Designing a nanobody against 2-amino-thiazoline-4-carboxylic acid hydrolase

A helical surface that mixes greasy and charged side chains poses a double problem: a binder must shield the former from water without stranding the latter. The target here is 2-amino-thiazoline-4-carboxylic acid hydrolase from Alphaproteobacteria, and the binder is a nanobody. All structures and binding effects are computed, not measured.

Target sequence: MNSDIPILHRREIEARVIQPIYKEMVEAFGKKAALEVLSRAIASDAIVHGKNCAETQEGKNDIAGFVELFKLWTAEEALTIDLLEETNHVLSFNVTRCRYAEMYDKMGISEIGAVLSCGRDGNFCKGYNPDLTLERSQTIMRGASFCDFRYQLIDEEEDFTEE

Starting nanobody: QVQLQESGGGSVQAGGSLKLSCAASGRTFIIILMGWFRQAPGQDREFVATILLNGLPVYADSVKGRFTISRDNAKNTGYLQMNSLKPEDTAVYYCAAIILLSLEALKFKAYWGQGTQVTVSS

Backbone model:
């Protein structure tokens, strides 16, 4: 398994490059078009990232594998998490503090923070395991008091090795 | 220092097709994204389509399914294939690009072409 940097640091590095690109896009294209292009680009990158993680990790690309990978997102207390449920098919938690949001605010780019981070979460799942889906109705990045992460892994009826 | 030149515009009847090209020239540069915008008389410039370095396209809703954007990175050229053209597509079409000028300084710059006329008659 490769050694990776904490995702909070990765997002900071990415944001430093994206910020001047986004600024040029807004000045040239207008905010609506700039956000649409950025959102599509980030979504595509998140899918690739999920695929790479799935190919690199040992074992199955299931809930347990996802939880291990997620430590990169929580490293250095980047997220404060209230775990609600964790089974072979369900992972549910709330995020009550998001240092990604705080970082984007310090950088002066809060307006695209949801695109740069929150917009990745469901797309990462598509790349990691297409049967792993995310439901989330609110985020701290968009002003809620917590993020409601609800993952579900849809199993094949004949697969009894997912224990 | 970087210049964008459009070509392929012209007149066509409704339902017809046109293919626009946008060639970028200059010494050393990397095109981060390339795109097309259009402006009809008396209207604001409107987004049509963009394509990223990795080939990811983004389309305006008004052209989705009818227009296809592509790029040839070796030639620094982008293309817009416009099918099923409507009179509402009549406009001056501008190529635009975001170009990396200096990775060390994180310097990016937007460039615009001079525009090419597309006219779609009923």
């Amino acid at each position: 398994m490769n050694s990776d940097i904490p995702i909070l640091h990765r997002r900071e590095i990415e944001a430093r490059v994206i910020q001047p690109i986004y600024k040029e896009m807004v000045e040239a294209f207008g905010k609506k078009a700039a956000l649409e292009v950025l959102s599509r680009a980030i979504a595509s990158d998140a899918i690739v990232h999920g695929k790479n993680c799935a190919e690199t990790q040992e074992g199955k690309n299931d809930i347990a594998g996802f939880v291990e990978l997620f430590k990169l997102w929580t490293a250095e207390e980047a997220l404060t998490i209230d775990l609600l449920e964790e089974t072979n098919h369900v992972l549910s938690f709330n995020v009550t503090r998001c240092r990604y949001a705080e970082m984007y605010d310090k950088m002066g780019i809060s307006e695209i923070g949801a695109v740069l981070s929150c917009g990745r979460d469901g797309n990462f799942c598509k790349g990691y395991n297409p049967d792993l889906t995310l439901e989330r109705s609110q985020t701290i990045m968009r002003g809620a008091s917590f993020c409601d992460f609800r993952y579900q892994l849809i199993d094949e009826e004949e697969d009894f090795t997912e224990e | 220092q970087v210049q964008l030149q459009e070509s392929g515009g012209g007149s066509v009847q409704a339902g017809g097709s046109l293919k626009l090209s946008c060639a970028a020239s200059g010494r050393t540069f990397i095109i981060i994204l390339m795109g097309w915008f259009r402006q009809a008389p008396g209207q604001d410039r409107e987004f049509v389509a963009t394509i990223l370095l990795n080939g990811l396209p983004v389309y305006a809703d008004s052209v989705k399914g009818r227009f296809t954007i592509s790029r040839d990175n070796a030639k620094n050229t982008g293309y817009l294939q416009m099918n099923s053209l409507k009179p509402e597509d009549t406009a001056v079409y501008y190529c635009a690009a975001i170009i990396l000028l200096s990775l060390e300084a994180l310097k990016f710059k937007a460039y615009w072409g001079q525009g090419t006329q597309v006219t779609v008659s009923s």

Numbering runs sequentially along each chain, not by an antibody scheme. Each mutant is built on the current lead, initially the starting nanobody, and compared with it. Mutations are always in the binder.

The first mutant changes Leu56 to Val in the CDR2 loop. The starting design has no reliable pose, so the leucine has no known partners. With Val56 in place, predicted binding stays about level. The pose remains uncertain, and the lead is unchanged.

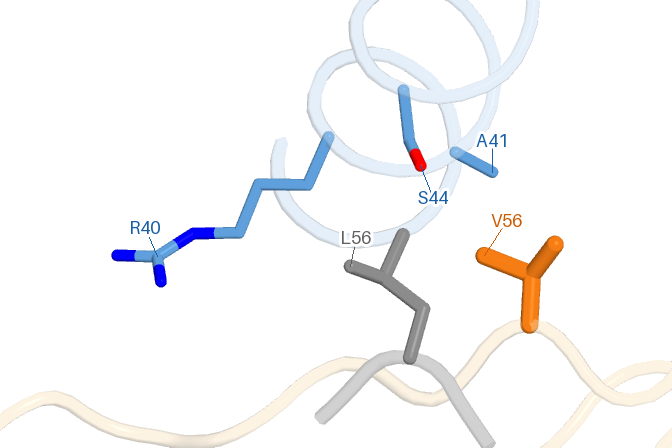
Leu56 to Val near target Arg40, Ala41 and Ser44, with the old side chain gray, the new one orange and target residues blue. These views use one predicted model apiece and draw its polar contacts as dashes; the text goes by what most predictions agree on, which may be fewer bonds.

Next come Val58 to Ile in CDR2 and Phe108 to Tyr in CDR3, neither with established contacts. The computed verdict is reduced binding. One adds a methyl group and the other a hydroxyl, but their effects cannot be separated, and both are dropped.

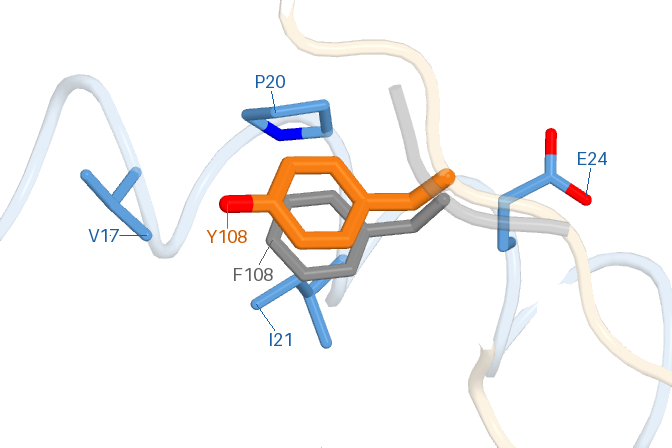
Phe108 to Tyr near target Val17, Pro20, Ile21 and Glu24.

Phe108 to Leu tests the same ring alone, its partners still unknown. Next to the current lead, this mutant is predicted to bind worse. No dependable pose emerges, though the result hints that greasiness alone cannot replace the ring.

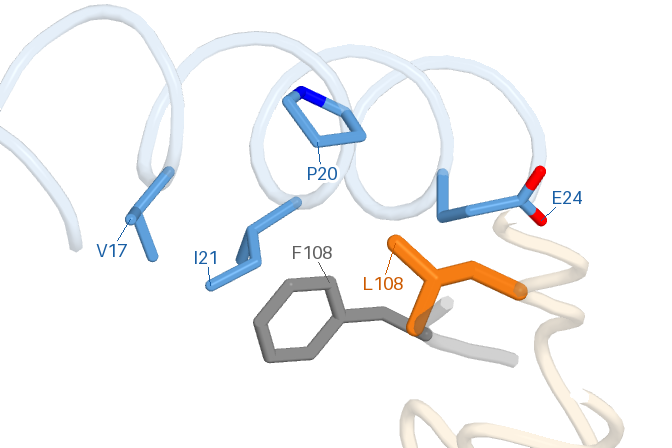
Phe108 to Leu near target Val17, Pro20, Ile21 and Glu24.

Ile98 to Trp enlarges a CDR3 residue whose contacts are likewise undefined. With Trp98 in place, predicted binding falls. The indole may be too bulky, but there is no trustworthy pose to check this against.

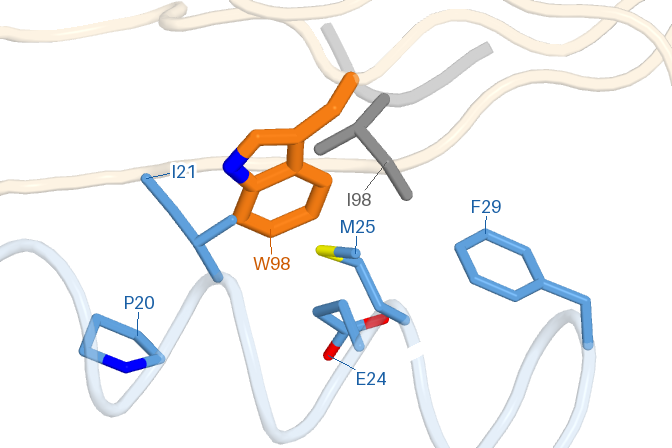
Ile98 to Trp near target Ile21, Glu24, Met25 and Phe29.

Ser102 to Asp and Glu104 to Pro move a negative charge and constrain the CDR3 backbone, at positions without known partners. The modelled verdict is essentially unchanged binding. The pose is still unresolved, and the starting design remains the lead.

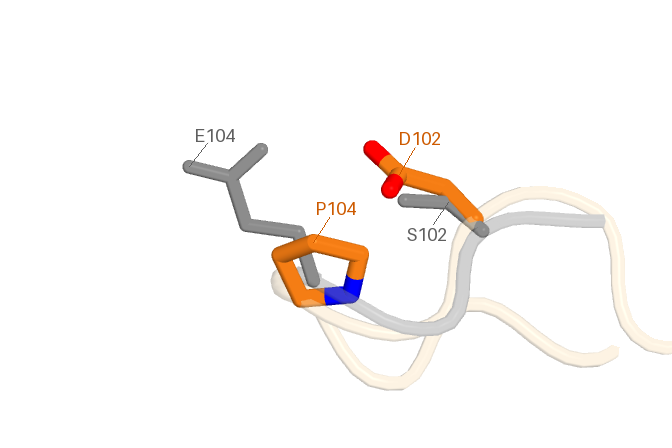
Ser102 to Asp and Glu104 to Pro, with no target residue close enough to draw.

Ala110 to His puts a polar ring in CDR3, replacing a methyl group with no assignable contacts. This mutant is predicted to bind better than the lead. A credible pose now appears, in which His110 hydrogen-bonds to target Glu24, partly through backbone, and rests against Glu27 and Ala28. Hydrogen bonds are directional, so these may help fix the binder's orientation. His110 is carried forward.

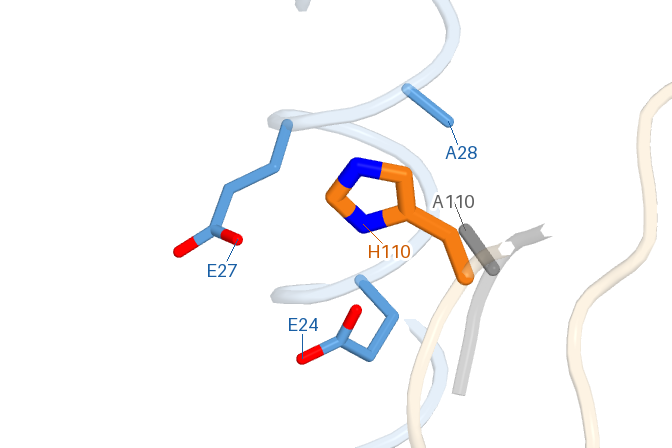
Ala110 to His beside target Glu24, Glu27 and Ala28.

Phe108 to Ser removes a ring that now lies against target Pro20 and Ile21. With Ser108 in place, predicted binding falls sharply. The pose becomes uncertain again, probably because a small polar side chain cannot cover this nonpolar patch.

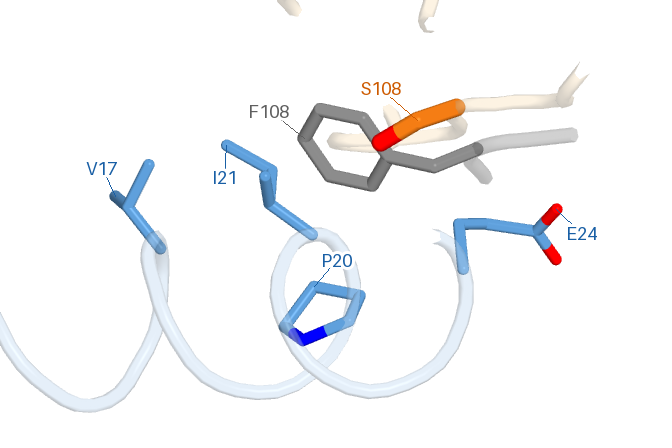
Phe108 to Ser near target Val17, Pro20, Ile21 and Glu24.

Thr50 to Val alters a CDR2 residue that sits against target Val37. The computed verdict is greatly improved binding. Val50 keeps that contact, and binder Phe108 now also reaches target Glu24. Valine has nearly threonine's shape, with a methyl for the hydroxyl, so the gain plausibly comes from no longer pressing a polar group against hydrocarbon. This mutant becomes the lead.

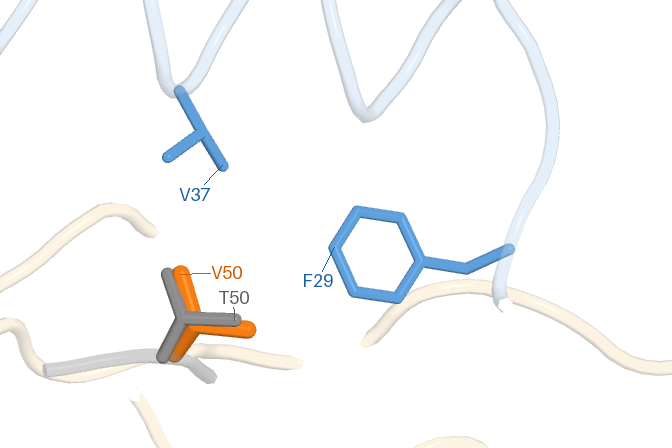
Thr50 to Val near target Phe29 and Val37.

Leu56 to Pro replaces a side chain that now touches target Arg40, Ala41 and Ser44. Next to the current lead, the mutant is predicted to bind far worse. Pro56 retains only Ser44, and binder His110 loses its packing against Glu24. Since the similarly short valine made little difference, albeit in an uncertain pose, proline's constraint on the backbone may matter as much as its size.

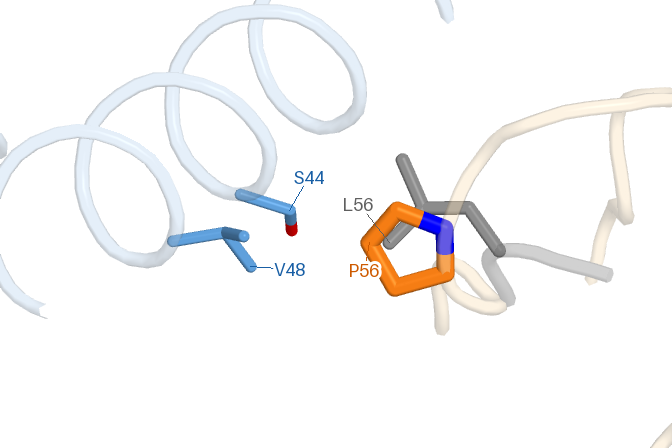
Leu56 to Pro near target Ser44 and Val48, with the old binder laid onto the new pose.

Leu52 to Asp puts a charge in CDR2 where leucine meets target Ala41. With Asp52 in place, modelled binding drops steeply. No reliable pose survives. A carboxylate facing alanine would likely shed water without finding a polar partner.

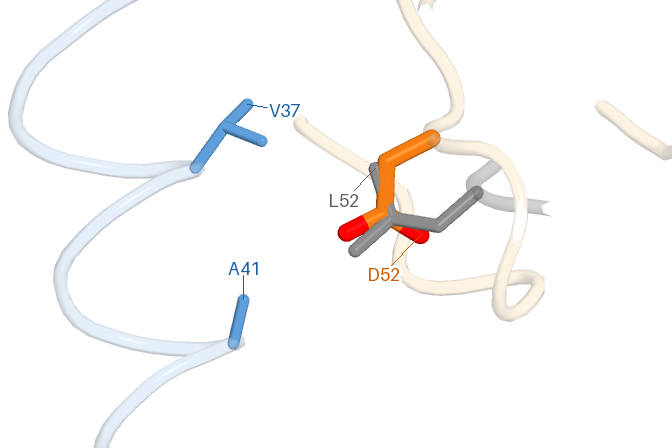
Leu52 to Asp near target Val37 and Ala41.

Tyr59 to Glu in CDR2 comes with Leu101 to Ile in CDR3. The tyrosine only grazes target Glu36, and the leucine makes no lasting contact. The predicted verdict is improved binding. Glu59 brushes Glu36 and Arg40, while Ile101 also has no stable partner. Attraction to Arg40 is conceivable, but these faint contacts do not explain the gain, and neither mutation can be credited alone. Both join the lead.

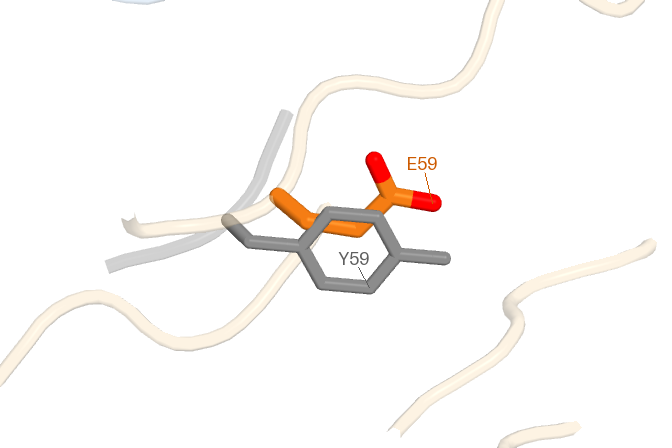
Tyr59 to Glu, with no target residue close enough to draw.

His110 to Ile replaces the residue that hydrogen-bonds to target Glu24 and packs against Glu24, Glu27 and Ala28. Compared with the lead, this mutant is expected to bind much more weakly. The pose loses its definition. Like the original alanine, isoleucine has no side-chain hydrogen-bonding group, which suggests that this acidic spot needs a polar partner.

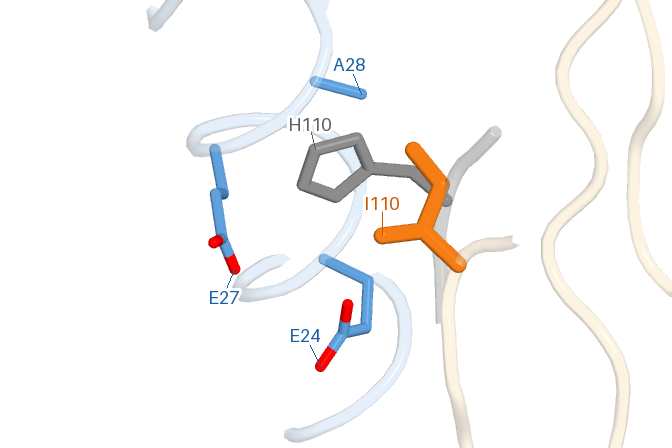
His110 to Ile near target Glu24, Glu27 and Ala28.

Val58 to Trp enlarges a residue lying against target Val37 and Arg40. With Trp58 in place, predicted binding falls a long way. The indole keeps both partners and adds Glu36, but binder Phe37, Phe47 and Ile98 lose target Ala33, Glu36 and Phe29, respectively. Its bulk seems to prop the surfaces apart, so a local gain costs packing elsewhere.

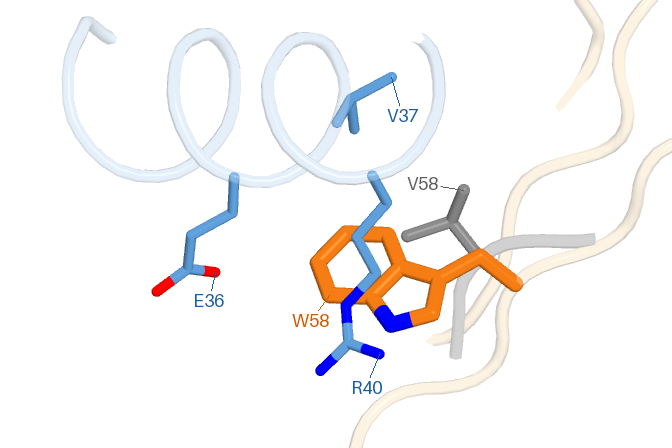
Val58 to Trp beside target Glu36, Val37 and Arg40.

Leu33 to Trp changes a CDR1 residue nestled against target Met25 and Phe29. The computed verdict is strongly reduced binding. The mutant has no convincing pose. Tryptophan is hydrophobic too, so the likely problem is fitting its rigid rings into leucine's space.

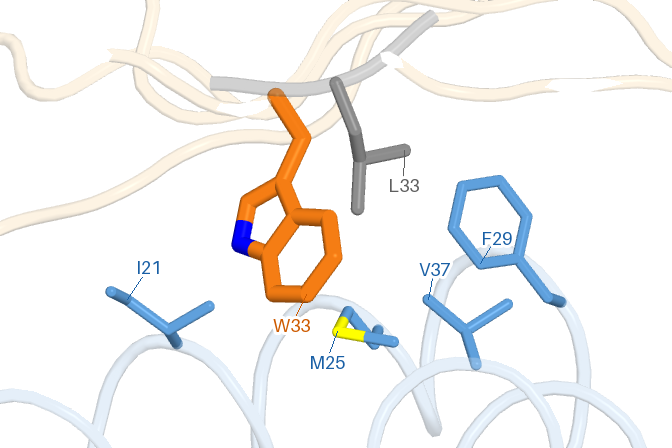
Leu33 to Trp near target Ile21, Met25, Phe29 and Val37.

Leu56 to Met is paired with Phe108 to Asn. In the lead, the leucine touches target Ala41 and Ser44, and the phenylalanine covers Pro20, Ile21 and Glu24. This mutant is predicted to bind far worse than the lead. Met56 keeps its partners, but Asn108 holds only Glu24. Binder Phe37 and Phe47 also lose target Ala33, and Leu52 loses Ala41. The earlier Leu108 and Ser108 results make the missing ring the likelier cause, though methionine may contribute.

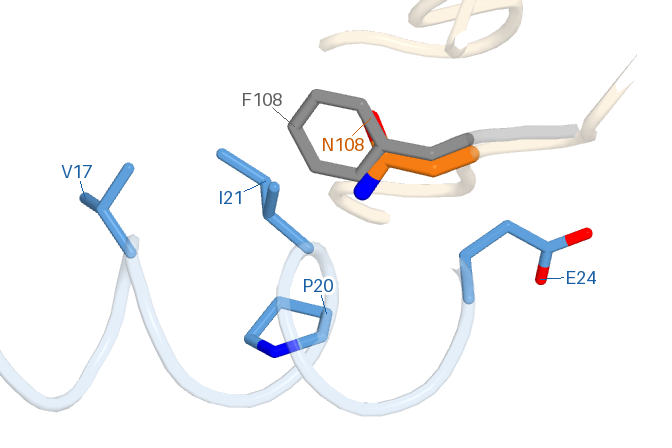
Phe108 to Asn near target Val17, Pro20, Ile21 and Glu24.

Leu33 to Asp brings a charge to the residue facing target Met25 and Phe29. With Asp33 in place, predicted binding falls heavily. The pose is again uncertain. Taken with the tryptophan result, this suggests the position needs both nonpolar character and moderate size.

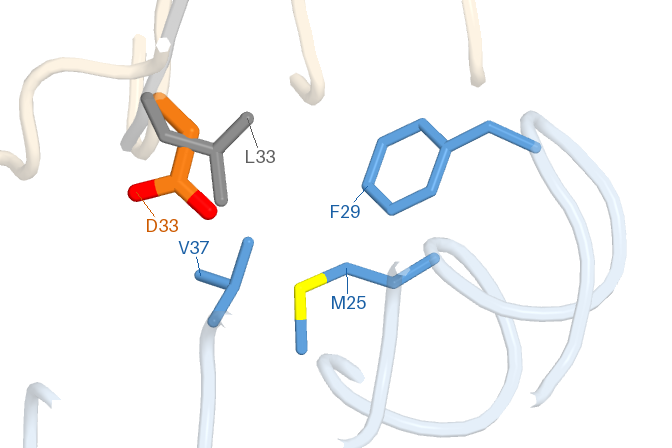
Leu33 to Asp near target Met25, Phe29 and Val37, with the mutant laid onto the earlier design's pose.

Ile32 to Phe in CDR1 accompanies Ile98 to Leu in CDR3. Ile32 touches target Ile21, while Ile98 spans Glu24, Met25 and Phe29. The modelled verdict is much reduced binding. Phe32 still meets Ile21, but Leu98 trades Met25 and Phe29 for Ile21, keeping Glu24. Binder Ala96 picks up Phe29, and binder Phe37 loses target Ala33. The hydrophobic center appears to repack less favorably, and either mutation could be responsible.

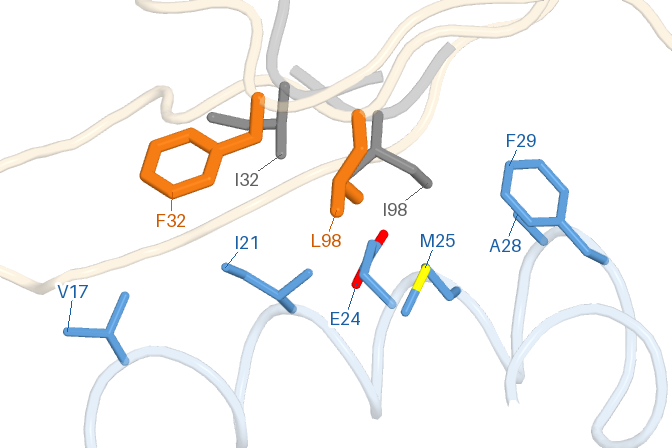
Ile32 to Phe and Ile98 to Leu near target Ile21, Glu24, Met25 and Phe29.

The best design overall carries Ala110 to His, Thr50 to Val, Tyr59 to Glu and Leu101 to Ile. It has a well-defined modelled interface and is predicted to bind far better than the start.

Final nanobody: QVQLQESGGGSVQAGGSLKLSCAASGRTFIIILMGWFRQAPGQDREFVAVILLNGLPVEADSVKGRFTISRDNAKNTGYLQMNSLKPEDTAVYYCAAIILISLEALKFKHYWGQGTQVTVSS

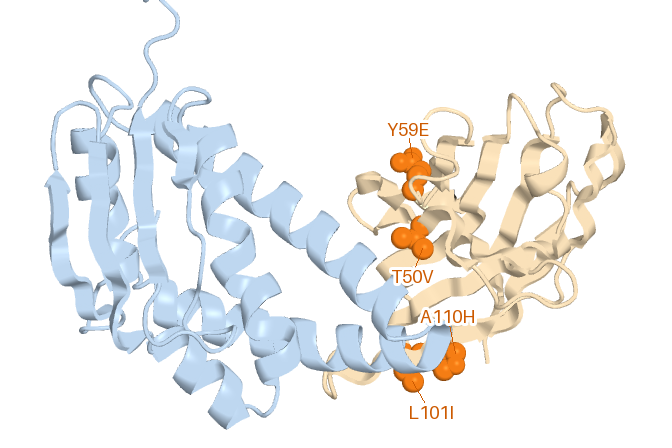
The final complex, with the target pale blue, the binder pale orange and side chains that differ from the start as orange spheres.

Against this target, the predictions favor a closely fitted nonpolar face with a polar anchor. Binder Leu33 and Ile98 cover target Met25 and Phe29, while Phe108 lays a ring over Pro20 and Ile21, supported by Ile32 and Leu106. Medium-sized aliphatic residues suit CDR2: Val50 and Val58 on target Val37, and Leu52 and Leu56 on Ala41. The anchor is His110, hydrogen-bonded to target Glu24. The binder's framework also takes part, though it is never mutated here: Phe37, Phe47 and Trp112 add packing, and Asp61 forms a salt bridge with target Arg40, despite the like charge of binder Lys64 nearby.

The predictions disfavor tryptophan at binder positions 33, 58 and 98, a carboxylate at 33 or 52, a hydroxyl at 50, proline at 56, loss of the ring at 108, and a purely nonpolar side chain at 110.